The target is a DUF488 domain-containing protein from Pseudomonadota.

Target sequence: MIATATGVYGNTEDEFFQKLLDEKITLFVDVRQRRGMRGRKYAFVNSNYLQNKLSELGIKYIHEKVLAPIDEIRVVQKKHDLISNQTKQARECLSDEFVSLYKEIILEKFDFQDFINRFNSEKIVFFCVEKNCLACHRSLIVNKLKEEYQQDGYFF

Starting minibinder sequence: QKITLKDYIVQMILDFIFEDLDEDDPEFIEKRKKLLEQGKRLSDDISDIRETAEAVYSVAKELGGLGDDDPDFDIDILVELIIRSYRELVKQ

This is the structural model for those sequences.
């Protein structure tokens, strides 16, 4: 299994879907708790449109909500962002508090071996919206798979 | 100046509602600005913390919306999380 991660901020619709094709992604794993973008600029990653578009391109889709940070974890990062006068689009890294809680509450409970067994032949992209993968929980997922489960991975 | 609990609740609710908003879209920049102004007025006009939060949430939902497949927030749970985070913030 090859485990990658990408975001959407800063991409046009054509750029976003073309990079998935260029990277030869076979399985799109949506790790957002909420799958709707407000406004028109990024509406192409809203769940219904996104699933239809991926199907047209021959890319499989799953929503792995269990890997999404719950609100108890999200409030921690929002507090940090507010204190530092930082927005989600401008964020360059996650706070240490968020990372610790996400690892403890989400990653330690997720059955990664079962996930790997189900999708062993896939090239996976873990998706959330943030521009920088290091500012998003998707980077923690890819790093866990790489470091503890010997799955090749990278960010794009 | 230090942020009050009411102002913190207003800002945090708006951040949860507009988390995935395009910050560069002029329509949503104006909506966020309007919501901050309305949130301050609601905070001034309503004394109860949870009533304030619910009013702000209702206005933010109407103007910004939620995603097409997303359930509403449980506002009671969300407010408790925000209050807890505020108490941690002010302990320093």
């Amino acid at each position: 299994m090859i485990a990658t991660a990408t975001g959407v901020y800063g991409n046009t619709e054509d750029e976003f879907f073309q990079k998935l094709l260029d990277e030869k992604i076979t399985l799109f794993v949506d790790v957002r708790q909420r799958r709707g973008m407000r406004g028109r600029k990024y509406a192409f990653v809203n769940s219904n449109y996104l699933q239809n578009k991926l199907s047209e391109l021959g890319i499989k889709y799953i929503h792995e909500k269990v890997l999404a940070p719950i609100d108890e974890i999200r409030v921690v990062q929002k507090k940090h962002d507010l204190i530092s006068n930082q927005t989600k689009q401008a964020r360059e890294c996650l706070s240490d508090e968020f990372v610790s809680l996400y690892k403890e509450i989400i990653l330690e409970k997720f059955d990664f071996q079962d996930f790997i067994n189900r999708f062993n032949s896939e090239k996976i992209v873990f998706f959330c919206v943030e521009k920088n993968c290091l500012a998003c929980h998707r980077s923690l997922i890819v790093n866990k798979l790489k470091e503890e489960y010997q799955q090749d991975g990278y960010f794009f | 100046q230090k942020i009050t609990l009411k102002d913190y609740i207003v800002q945090m609710i708006l951040d949860f509602i507009f988390e995935d908003l395009d910050e560069d879209d002029p329509e949503f920049i104006e909506k966020r600005k309007k919501l901050l102004e309305q949130g301050k007025r609601l905070s001034d006009d309503i004394s109860d913390i949870r009533e304030t939060a619910e009013a702000v949430y209702s206005v933010a939902k109407e103007l910004g919306g939620l995603g097409d497949d997303d359930p509403d927030f449980d506002i009671d749970i969300l407010v408790e999380l925000i209050i807890r985070s505020y108490r941690e913030l002010v302990k320093q």

All structures and effects on binding described here are computed predictions, not measurements.

## Design 1: D20N

The verdict on D20N is a predicted improvement over the starting design. Binder loop residue Asp20 rests against target Met37 and forms a salt bridge with Lys88. Asn20 keeps both partners, now hydrogen bonding to the lysine, and adds bonds to the backbone of target Gly36 and, through its own backbone, to that of Arg38. Binder Asp24 gains a salt bridge with target Lys41, while binder Ile17 loses its backbone bond to Arg38.

An amide can donate hydrogen bonds as well as accept them, which may suit this stretch of target backbone better than a carboxylate. This design becomes the baseline.

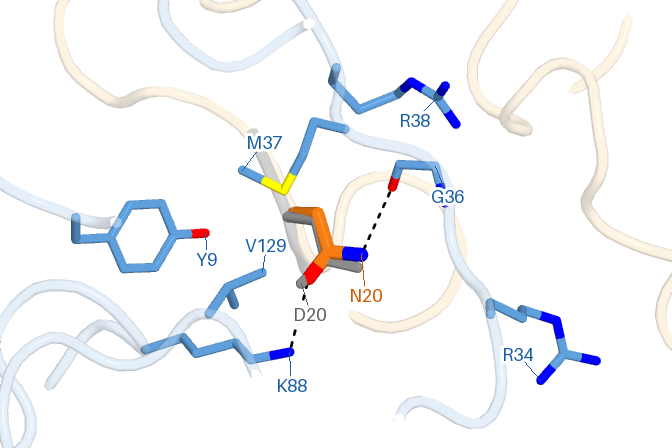
D20N with target residues including Gly36, Met37, Arg38 and Lys88, with the old side chain in gray, the new one in orange and the target's residues in blue. The close-ups each come from a single predicted structure, whose polar contacts are dashed; the text goes by what most predictions agree on, which may be fewer bonds.

## Design 2: L66Y

L66Y is annotated as reducing predicted affinity. The backbone of binder loop residue Leu66 hydrogen bonds to target Arg38, whereas Tyr66 lies against target Gly36. Binder Asp70 loses its bonds to the backbone of target Arg35 and Gly36. The bulky ring may displace the loop, at a cost not repaid by the restored Ile17 bond or a new salt bridge from binder Asp69 to Arg35.

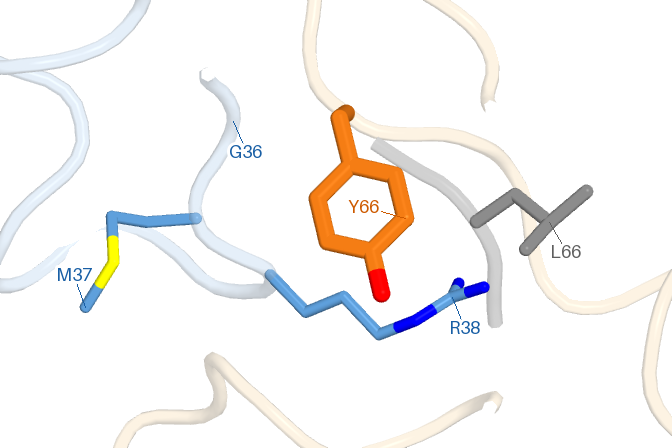
L66Y beside target Gly36, Met37 and Arg38, with the old binder laid onto the new pose.

## Design 3: L89A

With L89A in place, the binder is expected to bind worse than the baseline. Leu89, in the binder's fourth helix, packs against target Ile83, while Ala89 touches target Lys79 instead. A methyl group is probably too short to preserve the hydrophobic pairing with isoleucine.

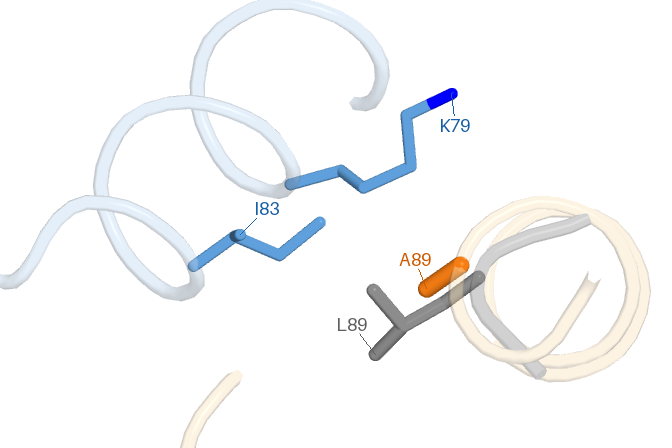
L89A with target Lys79 and Ile83.

## Design 4: D70I

For D70I, the computed verdict is an impaired binder. Binder loop residue Asp70 sits against target Arg34 and hydrogen bonds to the backbone of Arg35 and Gly36. Ile70 trades these contacts for packing against target Arg38. Its side chain cannot accept hydrogen bonds, which likely explains the decline, despite added backbone bonds from binder Ile17 and Leu21 to target Arg38 and Gln89, respectively.

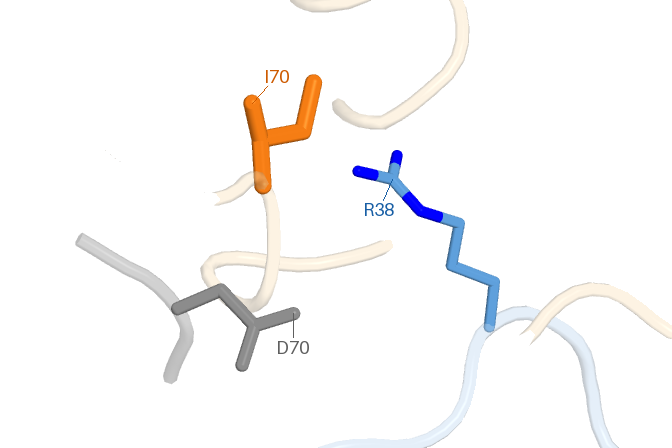
D70I beside target Arg38, with the old binder laid onto the new pose.

## Design 5: E19K + D22G

E19K + D22G is predicted to be strongly affinity-reducing. In the baseline, binder loop residue Glu19 forms salt bridges with target Arg74, Lys78 and Lys88, and binder Asp22 leans on target Lys41 and Tyr42. The variant cannot be placed reliably on the target, so its contacts are unknown. Lysine would face a positive cluster and glycine could loosen the loop, but their effects cannot be separated.

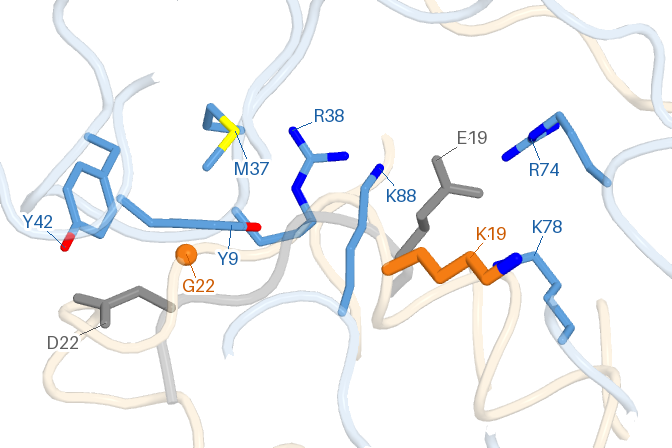
E19K + D22G laid onto the earlier design's pose, with target residues including Tyr42, Arg74, Lys78 and Lys88.

## Design 6: M12I + D22P

Carrying M12I + D22P, the binder is modelled as binding far worse. Met12, in the binder's first helix, normally lies across target Lys78, Lys79 and Leu82, while binder Asp22 meets target Lys41 and Tyr42. No trustworthy arrangement of the new complex emerges. Branched isoleucine may fit less well than flexible methionine, or proline may distort the loop.

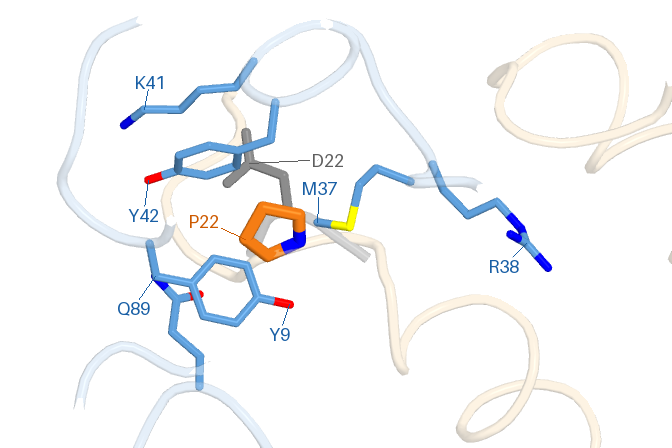
D22P with target residues including Arg38, Lys41, Tyr42 and Gln89.

## Design 7: L66M + S85A

The prediction for L66M + S85A is a severely impaired binder. In the baseline, binder Leu66 bonds to target Arg38 through its backbone, and Ser85 in the binder's fourth helix only grazes target Val75 and Lys79. The variant's position on the target is uncertain, and the old contacts do not explain why such mild mutations cost so much.

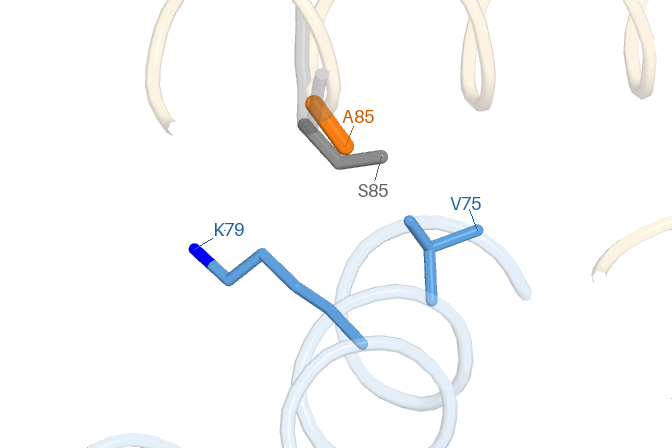
S85A with target Val75 and Lys79.

## Design 8: M12F

M12F is annotated as sharply reducing predicted affinity. Like the methionine, binder Phe12 contacts target Lys78 and Leu82, but it exchanges Lys79 for Val75. Its neighbours on the first helix lose contacts: Tyr8 leaves target Leu82, Asp15 drops its salt bridge with target Lys78, and Phe16 leaves target Asp71. The rigid ring seems to disturb the seating of the helix, outweighing new loop contacts with target Arg35.

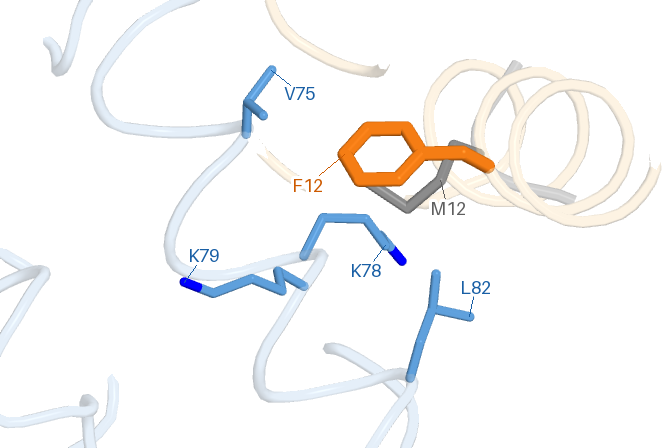
M12F with target Val75, Lys78, Lys79 and Leu82.

## Design 9: D15M + F16M

With D15M + F16M in its first helix, the binder is expected to bind better. Binder Met15 gives up the aspartate's salt bridge and backbone bond to target Lys78 but spreads across Lys78, Asp81 and Leu82. Binder Met16 keeps the phenylalanine's packing against target Asp71, Arg74, Val75 and Lys78 and adds a backbone bond to Arg74. The backbones of binder Glu19 and Leu21 gain bonds to target Arg38 and Tyr9, respectively, although the Gly36 bond and Asp24 salt bridge from design 1 disappear.

Flexible nonpolar chains may fit this target helix well, including the hydrocarbon stems of its charged residues, but neither mutation can be credited alone. Both join D20N in the baseline.

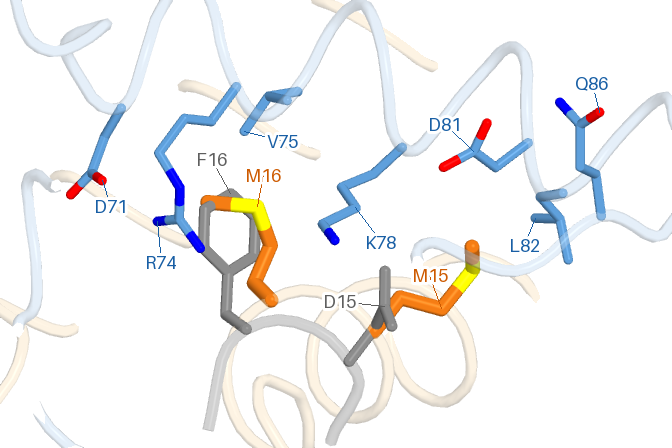
D15M + F16M with target residues including Asp71, Arg74, Val75, Lys78, Asp81 and Leu82.

## Design 10: D69Q + E88T

The verdict on D69Q + E88T is weaker predicted binding. Binder loop position 69 stays marginal, brushing target Asn48 before and Arg34 after. On the binder's fourth helix, Thr88 hydrogen bonds to target Lys79, which Glu88 hardly reaches. However, target Arg34 loses its bond to the backbone of binder Pro71 and its packing with binder Phe73, and these losses may outweigh the gain.

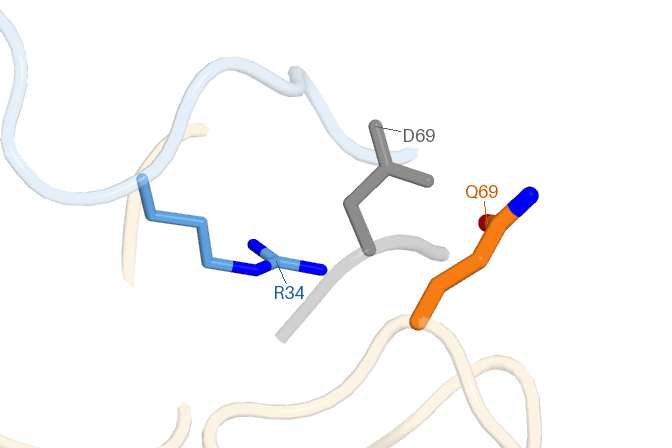
D69Q beside target Arg34, with the old binder laid onto the new pose.

## Design 11: D22Q + D68S

D22Q + D68S is computed to be strongly affinity-reducing. Binder Gln22 still rests on target Lys41 and Tyr42 but lacks the salt bridge that Asp22 makes with Lys41 in the current baseline. Binder loop position 68 remains peripheral. The backbone bonds gained by binder Met16, Glu19 and Leu21 in design 9 also vanish. Together with designs 5 and 6, this suggests that Asp22 matters, although each carries a second mutation.

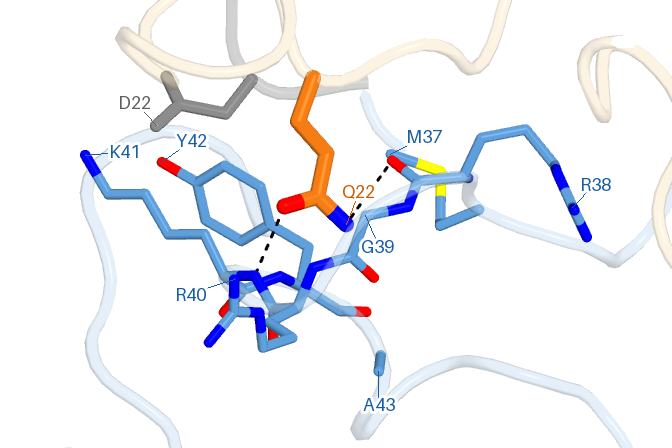
D22Q with target residues including Arg38, Lys41 and Tyr42.

## Design 12: I17D

With I17D in place, the binder is predicted to bind far worse. Ile17, at the end of the binder's first helix, bonds to target Arg38 through its backbone, and Asp17 forms a salt bridge with it instead. Meanwhile, binder Glu19 loses its backbone bond to Arg38, and binder Glu23 loses its hydrogen bonds with target Gln89. The new charge pair, or the removal of hydrophobic bulk, may pull the following loop out of position.

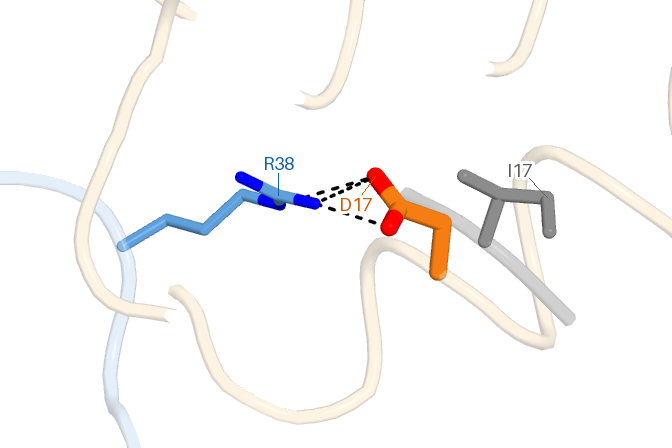
I17D with target Arg38.

## Design 13: E23P

For E23P, the modelled verdict is an impaired binder. Binder loop residue Glu23 packs against and hydrogen bonds with target Thr87 and Gln89. Pro23 retains only the packing with Gln89. Proline has neither a carboxylate nor a backbone NH, which probably accounts for the lost bonds.

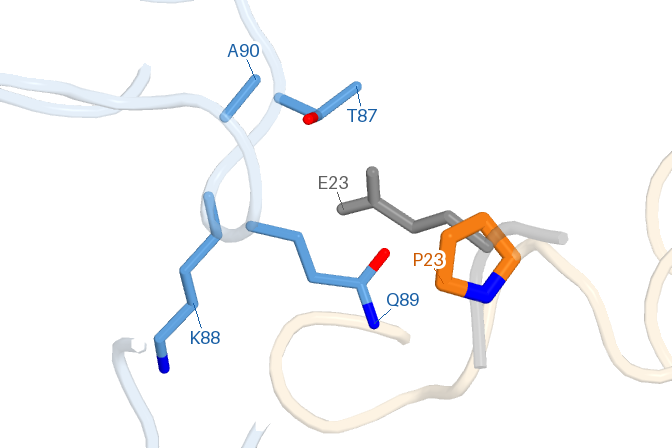
E23P with target Thr87, Lys88, Gln89 and Ala90.

## Design 14: F73Y

F73Y is annotated as enhancing predicted affinity. Binder loop residue Phe73 lies against target Arg34 and Asp71. Tyr73 preserves that packing and adds hydrogen bonds to target Arg34 and Arg74. The hydroxyl appears to give the arginines a polar partner while the ring keeps its role. The gain comes even though binder Met16 loses contact with target Asp71 and the backbone bonds of binder Met16 and Glu19 disappear. F73Y joins the baseline.

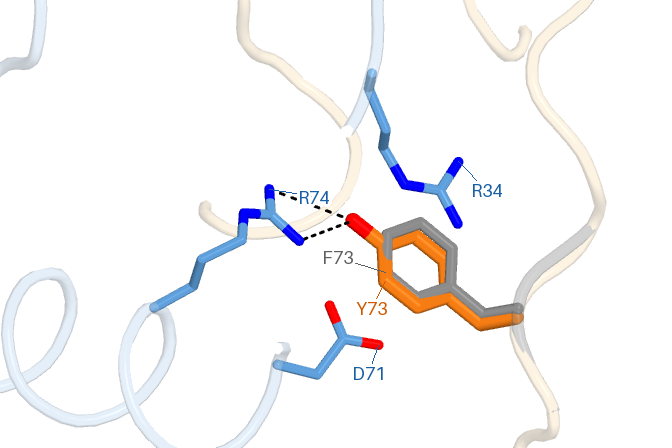
F73Y with target Arg34, Asp71 and Arg74.

## Design 15: F18N

Carrying F18N, the binder is expected to bind worse. Binder loop residue Phe18 only skims target Arg38, and Asn18 has no consistent target contact. Further along, binder Leu21 loses its bond to target Tyr9, and binder Asp22 loses its salt bridge with target Lys41 and its packing with Tyr42, although binder Asp24 picks up the lysine. Phe18 may therefore help indirectly, by holding the loop in shape.

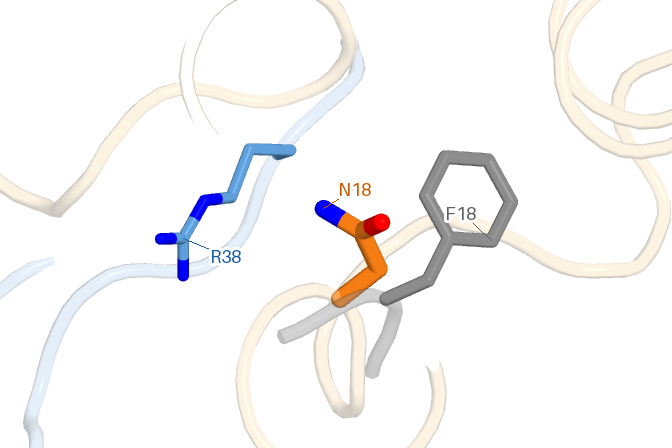
F18N with target Arg38.

## Design 16: M15Y

The prediction for M15Y is a roughly equivalent binder. Binder Tyr15 covers target Lys78, Asp81 and Leu82 as methionine does, and adds a backbone bond to Lys78. Covering this patch may matter more than the exact shape of the side chain. The baseline keeps Met15.

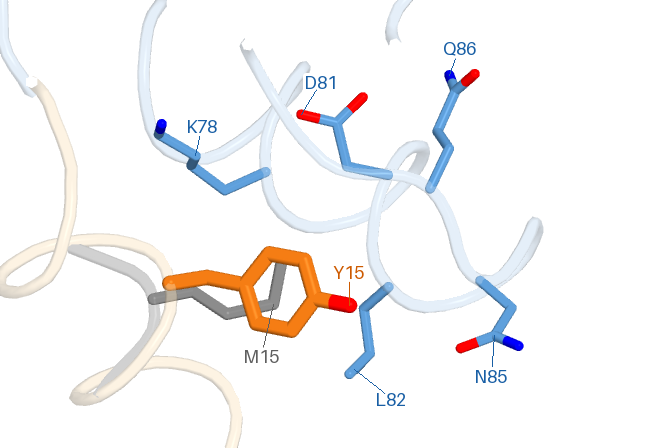
M15Y with target residues including Lys78, Asp81 and Leu82.

## Design 17: D72E

D72E is computed to be about affinity-neutral. At binder loop position 72, either acid makes only glancing contact with target Arg34, so a longer chain of the same charge presumably changes little. The baseline keeps Asp72.

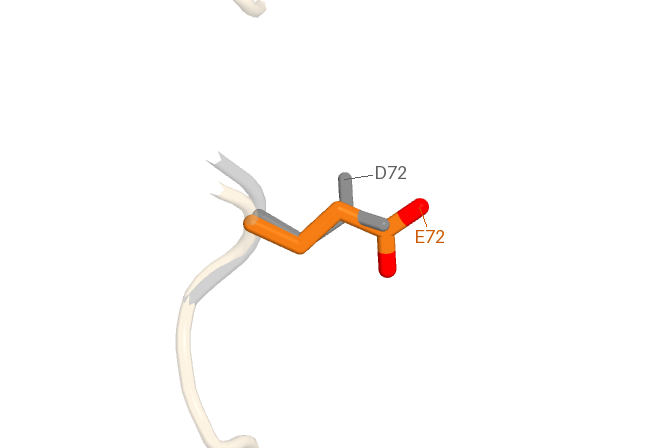
D72E, with no target residue close enough to be drawn.

## The best design and what the target favors

Design 14 is the best overall. It carries D15M + F16M + D20N + F73Y, has a confidently modelled interface, and is predicted to bind far better than the starting design.

Final sequence: QKITLKDYIVQMILMMIFENLDEDDPEFIEKRKKLLEQGKRLSDDISDIRETAEAVYSVAKELGGLGDDDPDYDIDILVELIIRSYRELVKQ

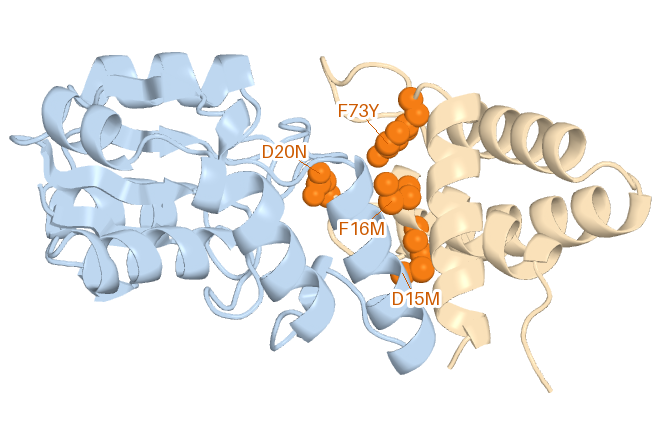
The whole final complex, with the target in pale blue, the binder in pale orange and the side chains that differ from the start as orange spheres.

Along the target helix from Asp71 to Ile83, the predictions favor largely nonpolar side chains with enough reach: methionine at binder positions 12 and 16, methionine or tyrosine at 15, and leucine at 89. They disfavor phenylalanine at 12 and alanine at 89.

In the loop after the binder's first helix, they favor Glu19 facing target Arg74, Lys78 and Lys88, Asn20 against the target backbone at Arg38, Asp22 beside target Lys41, and Glu23 at target Thr87 and Gln89. The evidence for Glu19 and Asp22 comes only from paired mutations. Around target Arg34, they favor hydrogen-bonding side chains, namely binder Asp70 and Tyr73.

The predictions argue against proline at binder position 23, tyrosine at 66, isoleucine at 70, and small polar replacements for Ile17 or Phe18. Overall, they favor mutations that extend existing packing or hydrogen bonding while leaving the neighbouring loops in place, and a new salt bridge alone is no assurance of a gain.